User: The target is a bacterial SDR family oxidoreductase: MSDAPAGLTGRVVVVTGGTQGLGAETARLAAIRGAAGVAIVGRDPDRGAAVVAELQAAGTDALFVAAELGAPDAADHVMAAVDQRFGVVHGLVNSAAATDRGGIWDTTASLFDRLLAVNVRAPLLLTQAAARIMRREGVDGSIVNIGSVSGYGGDVFLLPYAVSKGALHALTRNVAFALMRDRIRVNLLNLGWMDTPAEDVTQRTWHGAGDDWLERAAERQPLGRLIDTTEAARTICFLLSSESGLMTGAVVDFDQSVLGSGSLSKPTAADVWPPTAEVER

The starting minibinder is: GLTVSEVLKQARDVFENGKPRKVLAEITGTSEDDVDNEDDSPEEKARKAKALEEHAKLVMKLVSENKDLTDDEFMLLKNFAIYLMQKKKRIEEQ

Model: All structures and binding effects here are model predictions, and nothing has been measured.

User: What does E16L with I82V do?

Model: It is predicted to leave binding about the same, so the starting design remains the incumbent. On binder helix 1, Leu16 keeps glutamate's contact with target Val156 and its backbone hydrogen bond to Trp105. On helix 4, the smaller Val82 still rests against target Arg101.

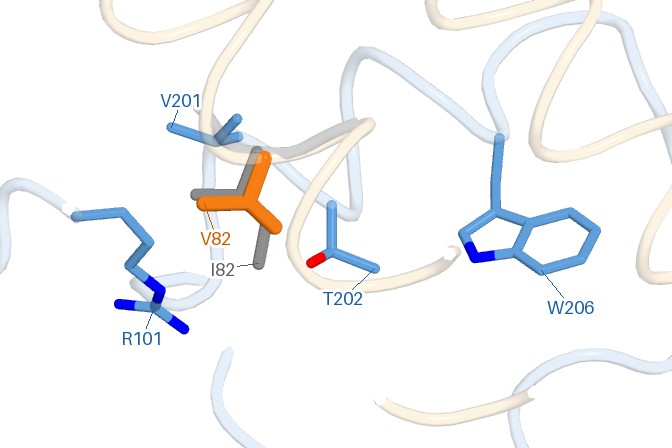
I82V near target Arg101, Val201 and Trp206, with the old side chain gray, the new one orange and target residues blue. Only one of the repeated predictions is pictured each time, with dashes for its possible hydrogen bonds; the text goes by what most predictions agree on, which may be fewer bonds.

User: And E53Q, M85G and K89E?

Model: This mutant is predicted to improve binding and becomes the incumbent. On helix 4, Glu89 forms a salt bridge with target Arg204 where lysine faced a like charge, while Gly85 largely gives up methionine's packing against target Val201 and Thr205. Gln53, on helix 3, gains a hydrogen bond to the backbone of that threonine. The charge reversal plausibly helps, but no substitution is isolated.

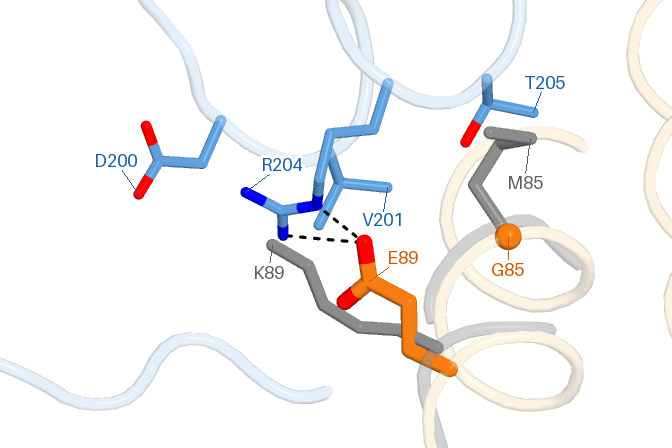
K89E and M85G beside target Val201, Arg204 and Thr205.

User: What about G18A, K78E and Q86F?

Model: They are predicted to impair binding greatly and are dropped. No reliable pose emerges, so the new contacts are unknown. In the incumbent, loop residue Gly18 grazes target Trp105, Lys78 lies against target Trp193 and Trp213, and Gln86 hydrogen-bonds to the target backbone at Thr99 and Arg101. A phenylalanine side chain cannot make those bonds, which may contribute.

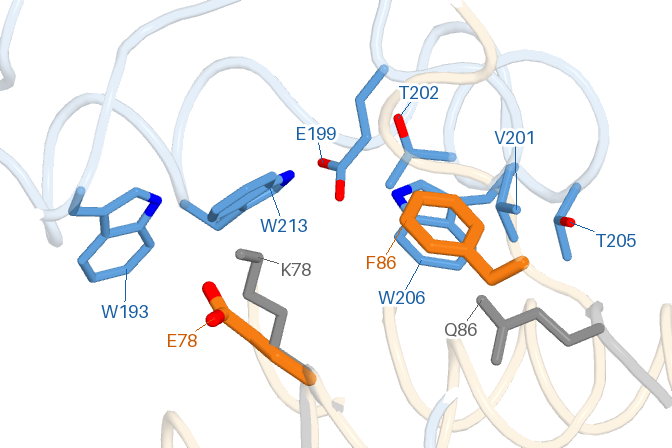
Q86F and K78E, laid onto the earlier design's pose, near target Trp193, Val201 and Trp213.

User: How do F15W and K78R fare?

Model: The pair is predicted to improve binding, and both carry forward. On helix 1, Trp15 still meets target Phe157 and adds a hydrogen bond to Asp106, which suits the NH of its indole ring. Arg78 keeps lysine's packing but brings positive charge near target Arg101, so tryptophan seems the likelier contributor.

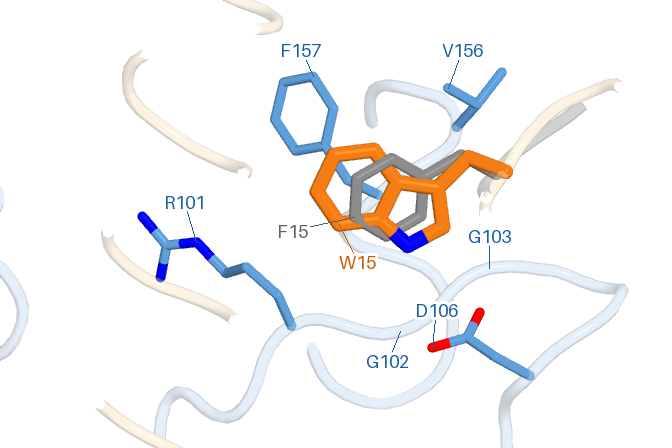
F15W among target Arg101, Asp106, Val156 and Phe157.

User: What happens with A56G, S64V and L76E?

Model: These are predicted to impair binding, so the incumbent stays. On helix 3, Gly56 loses most of alanine's contact with target Trp206, and Val64 trades serine's hydrogen bond to target Asp212 for packing and a backbone bond to Arg216. On helix 4, Glu76 loses leucine's contact with target Phe157. Leaving aromatic surfaces less covered is a plausible cost.

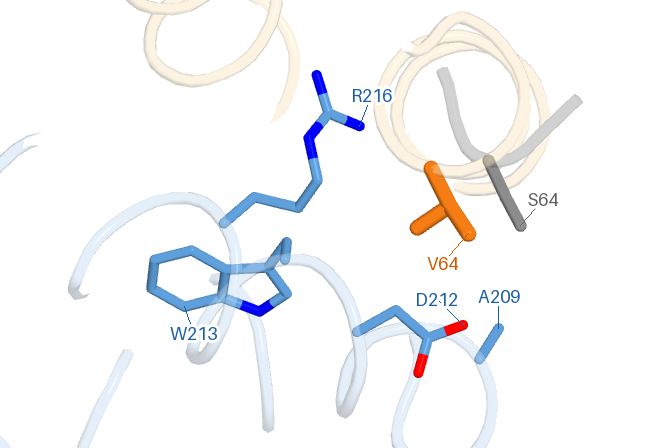
S64V beside target Asp212, Trp213 and Arg216.

User: And G18W with R90Y?

Model: This mutant is predicted to impair binding severely and is set aside. Trp18 now lies against target Trp105, but on helix 4, Tyr90 forfeits arginine's salt bridge with target Asp100. Either that loss or replacing a flexible loop glycine could be responsible.

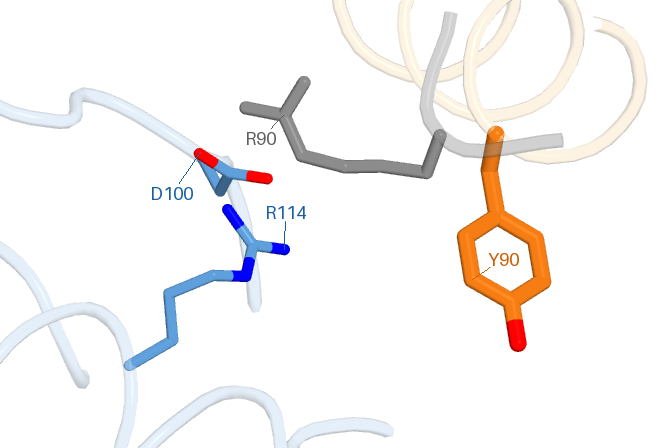
R90Y near target Asp100 and Arg114.

User: What do V14T, M75R and K88P do?

Model: Together they are predicted to impair binding sharply, and none is kept. Thr14, on helix 1, loosens contact with target Asp106. Arg75 exchanges methionine's packing against target Trp193 and Arg220 for a salt bridge with Asp155. Position 88 has little target contact either way, but proline may distort helix 4. The pose shifts, and binder Tyr83 loses its hydrogen bond to target Asp106.

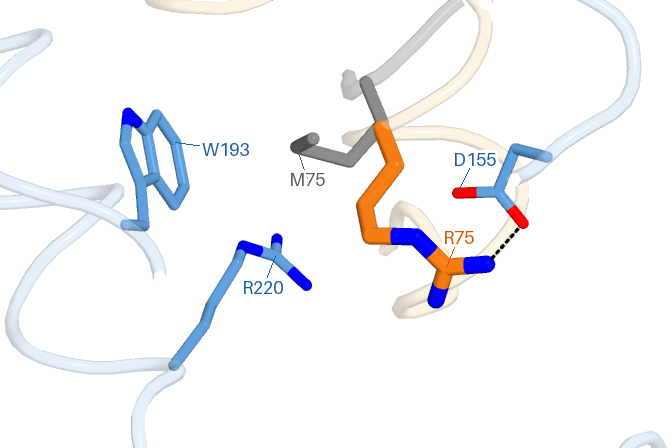
M75R among target Asp155, Trp193 and Arg220.

User: How about Q53Y, D71Q and R90L?

Model: The incumbent holds, as these are predicted to impair binding. Tyr53 keeps the bond to target Thr205 and reaches Trp206. However, Gln71 on helix 4 reduces a salt bridge with target Arg220 to a hydrogen bond, and Leu90 loses the bridge to target Asp100. Both mutants lacking binder Arg90 suffer, suggesting its charge matters.

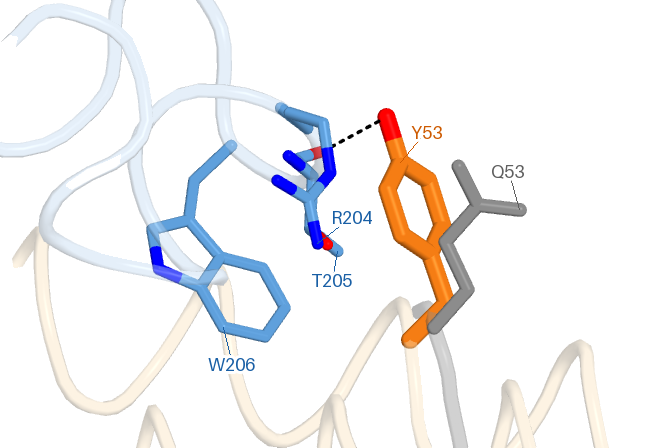
Q53Y beside target Arg204, Thr205 and Trp206.

User: And W15T with Q53L?

Model: That combination is predicted to impair binding and is discarded. Thr15 touches target Val156 and Phe157 but lacks tryptophan's hydrogen bond to Asp106. Leu53 packs against target Thr205 and Trp206 without glutamine's hydrogen bond. New contacts elsewhere around target Phe157 apparently do not compensate.

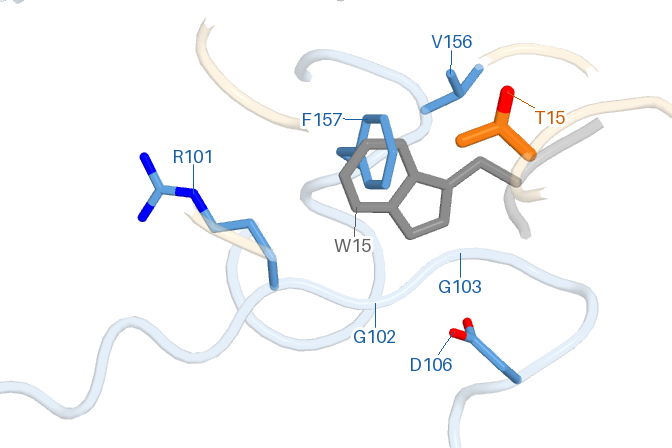
W15T near target Asp106, Val156 and Phe157.

User: What comes of S5A, E16M and R78I?

Model: They are predicted to improve binding, giving a new incumbent. Ile78 keeps contact with target Trp213, lets go of Trp193 and removes a positive charge near Arg101. On helix 1, position 5 stays off the interface, and Met16 loses the backbone bond to target Trp105. Relief of repulsion is a reasonable explanation, though the three changes come together.

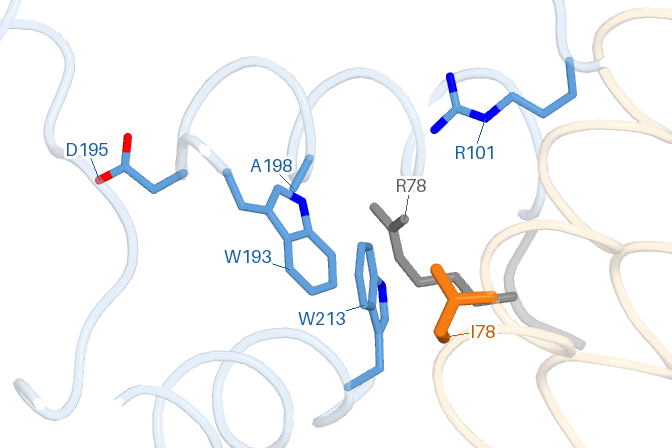
R78I among target Arg101, Trp193 and Trp213.

User: What about W15F and G85M?

Model: These reversions are predicted to impair binding and are not adopted. Phe15 keeps target Phe157 but loses the contact with Arg101 that tryptophan makes in this incumbent. Met85 adds packing against target Thr205 and Trp206, yet neighboring binder Gln86 loses a hydrogen bond to target Thr99.

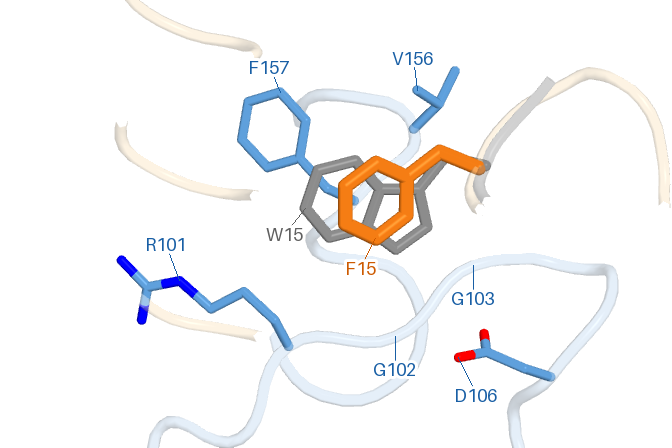
W15F beside target Arg101 and Phe157.

User: And W15Y, K57R and E93P?

Model: This set is predicted to impair binding, leaving the incumbent in place. Tyr15 lies against target Val156 and Phe157 but misses Arg101. On helix 3, Arg57 retains contact with target Trp206 and adds a hydrogen bond to the backbone of His207. Pro93, near the end of helix 4, loses only a glancing contact with target Arg43.

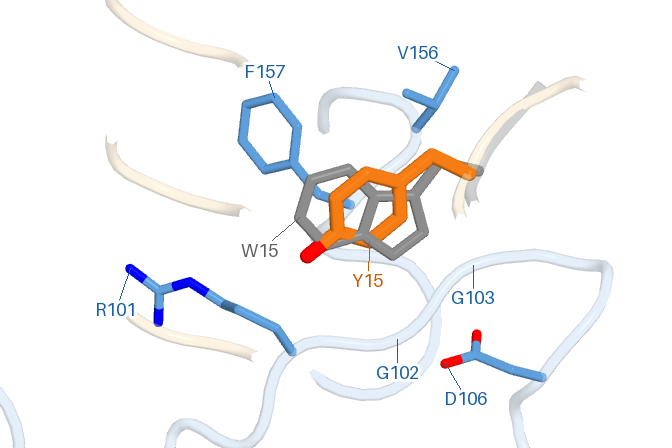
W15Y near target Arg101, Val156 and Phe157.

User: How do W15F, M16E and G85M fare?

Model: They are predicted to impair binding and are dropped. Glu16 restores the backbone bond to target Trp105 and packing against Val156, but this does not rescue the other two reversions. Phe15 again misses target Arg101, and Met85 again accompanies a lost bond to target Thr99.

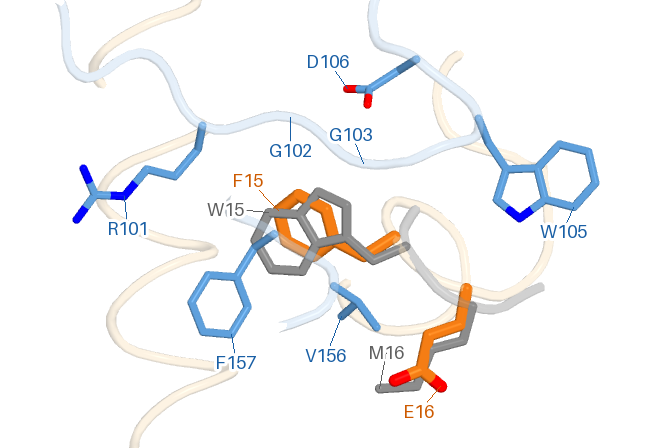
W15F and M16E among target Arg101, Trp105, Val156 and Phe157.

User: What happens with W15I, Q53H and Q86S?

Model: The mutant is predicted to impair binding greatly and is rejected. Ile15 keeps only target Phe157. Ser86 still bonds to the backbone of target Arg101 but loses Thr99 and Asp100, probably because it is too short. His53 gains a hydrogen bond to target Thr205, apparently too little to offset this.

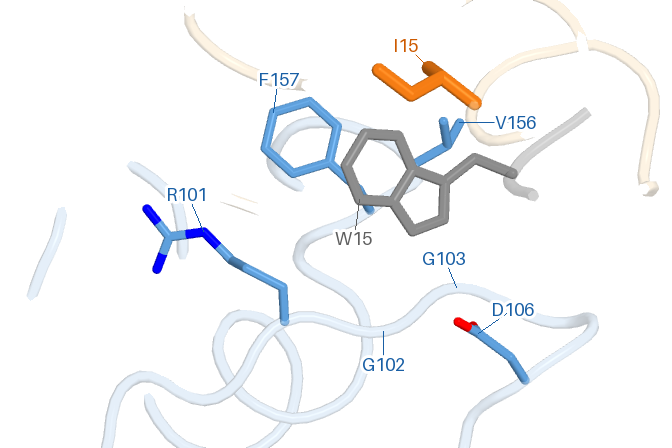
W15I beside target Arg101 and Phe157.

User: And K57R, D71P and E93P?

Model: Predicted binding is essentially unchanged, so the incumbent stays. Arg57 again bonds to the backbone of target His207, Pro71 loses the salt bridge with target Arg220, and Pro93 makes no lasting contact. Gains and losses may cancel. Since K57R and E93P are tolerated here, W15Y looks the likelier liability in their earlier combination.

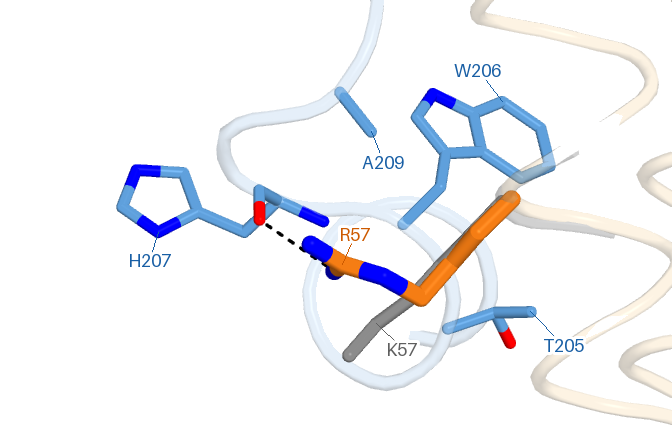
K57R near target Trp206, His207 and Ala209.

User: What does N79D with A81M do?

Model: It is predicted to impair binding, and neither helix 4 substitution is kept. Asp79 turns a hydrogen bond with target Arg101 into a salt bridge, and Met81 extends alanine's packing from target Trp206 to Trp213 as well. These contacts look favorable and do not explain the result.

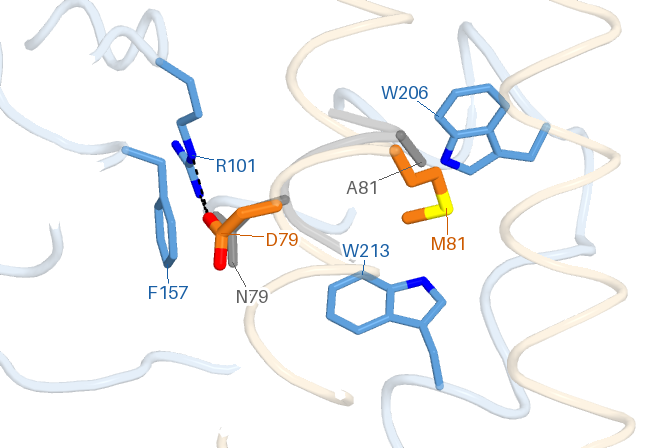
N79D and A81M among target Arg101, Phe157, Trp206 and Trp213.

User: How about M16A, Q53E and G85M?

Model: These are predicted to impair binding and are set aside. Ala16, like methionine, only brushes the target. Glu53 and Met85 pack more closely against target Thr205, but binder Lys57 and Ile82 lose target Trp206 and Val201, respectively. Every mutant restoring Met85 loses a bond from binder Gln86 to target Thr99, so its bulk may interfere, although that bond also disappears in some Gly85 mutants.

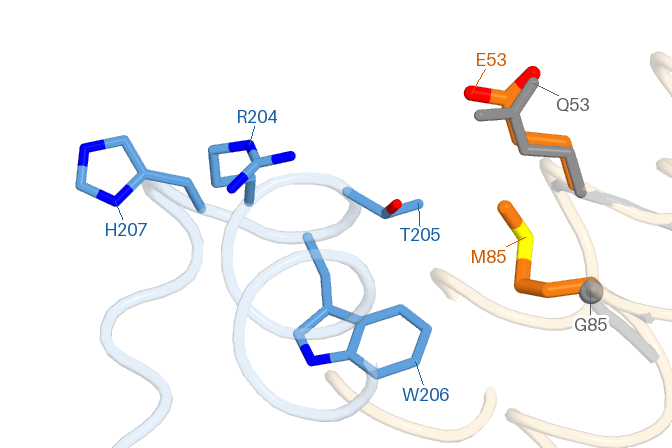
Q53E and G85M beside target Arg204, Thr205, Trp206 and His207.

User: Which design is best overall?

Model: The incumbent carrying S5A, F15W, E16M, E53Q, K78I, M85G and K89E is predicted to bind far better than the start, with a confidently modelled interface: GLTVAEVLKQARDVWMNGKPRKVLAEITGTSEDDVDNEDDSPEEKARKAKALQEHAKLVMKLVSENKDLTDDEFMLLINFAIYLGQKKERIEEQ

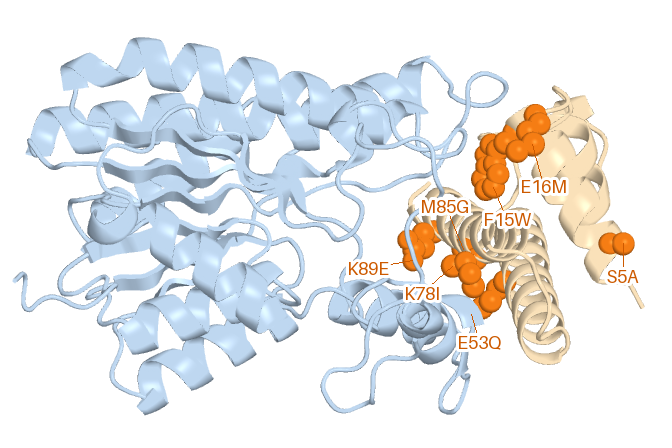
The final complex, with the target pale blue, the binder pale orange and side chains that differ from the start as orange spheres.

User: What does this target want from a binder?

Model: The predictions favor nonpolar side chains against the target's aromatic residues: binder Met60, Phe74 and Ile78 on target Trp213, Ala81 and Ile82 on target Trp206, Met75 on target Trp193, and Leu76 on target Phe157. At binder position 15 they favor tryptophan, which spans target Arg101 and Phe157.

Around this core they favor matched polar partners. Binder Asn79, Tyr83 and Gln86 hydrogen-bond to target Arg101, Asp106 and Thr99, respectively, while binder Glu89 and Arg90 pair with target Arg204 and Asp100. The salt bridge from binder Asp71 appears more dispensable.

Because the substitutions come in groups, the cautions are inferences. The predictions disfavor positive charge at binder positions 78 and 89, smaller residues at 15, methionine at 85, charged residues at 75 and 76, and replacing Gly18, Gln86 or Arg90. An added contact alone does not ensure better predicted binding.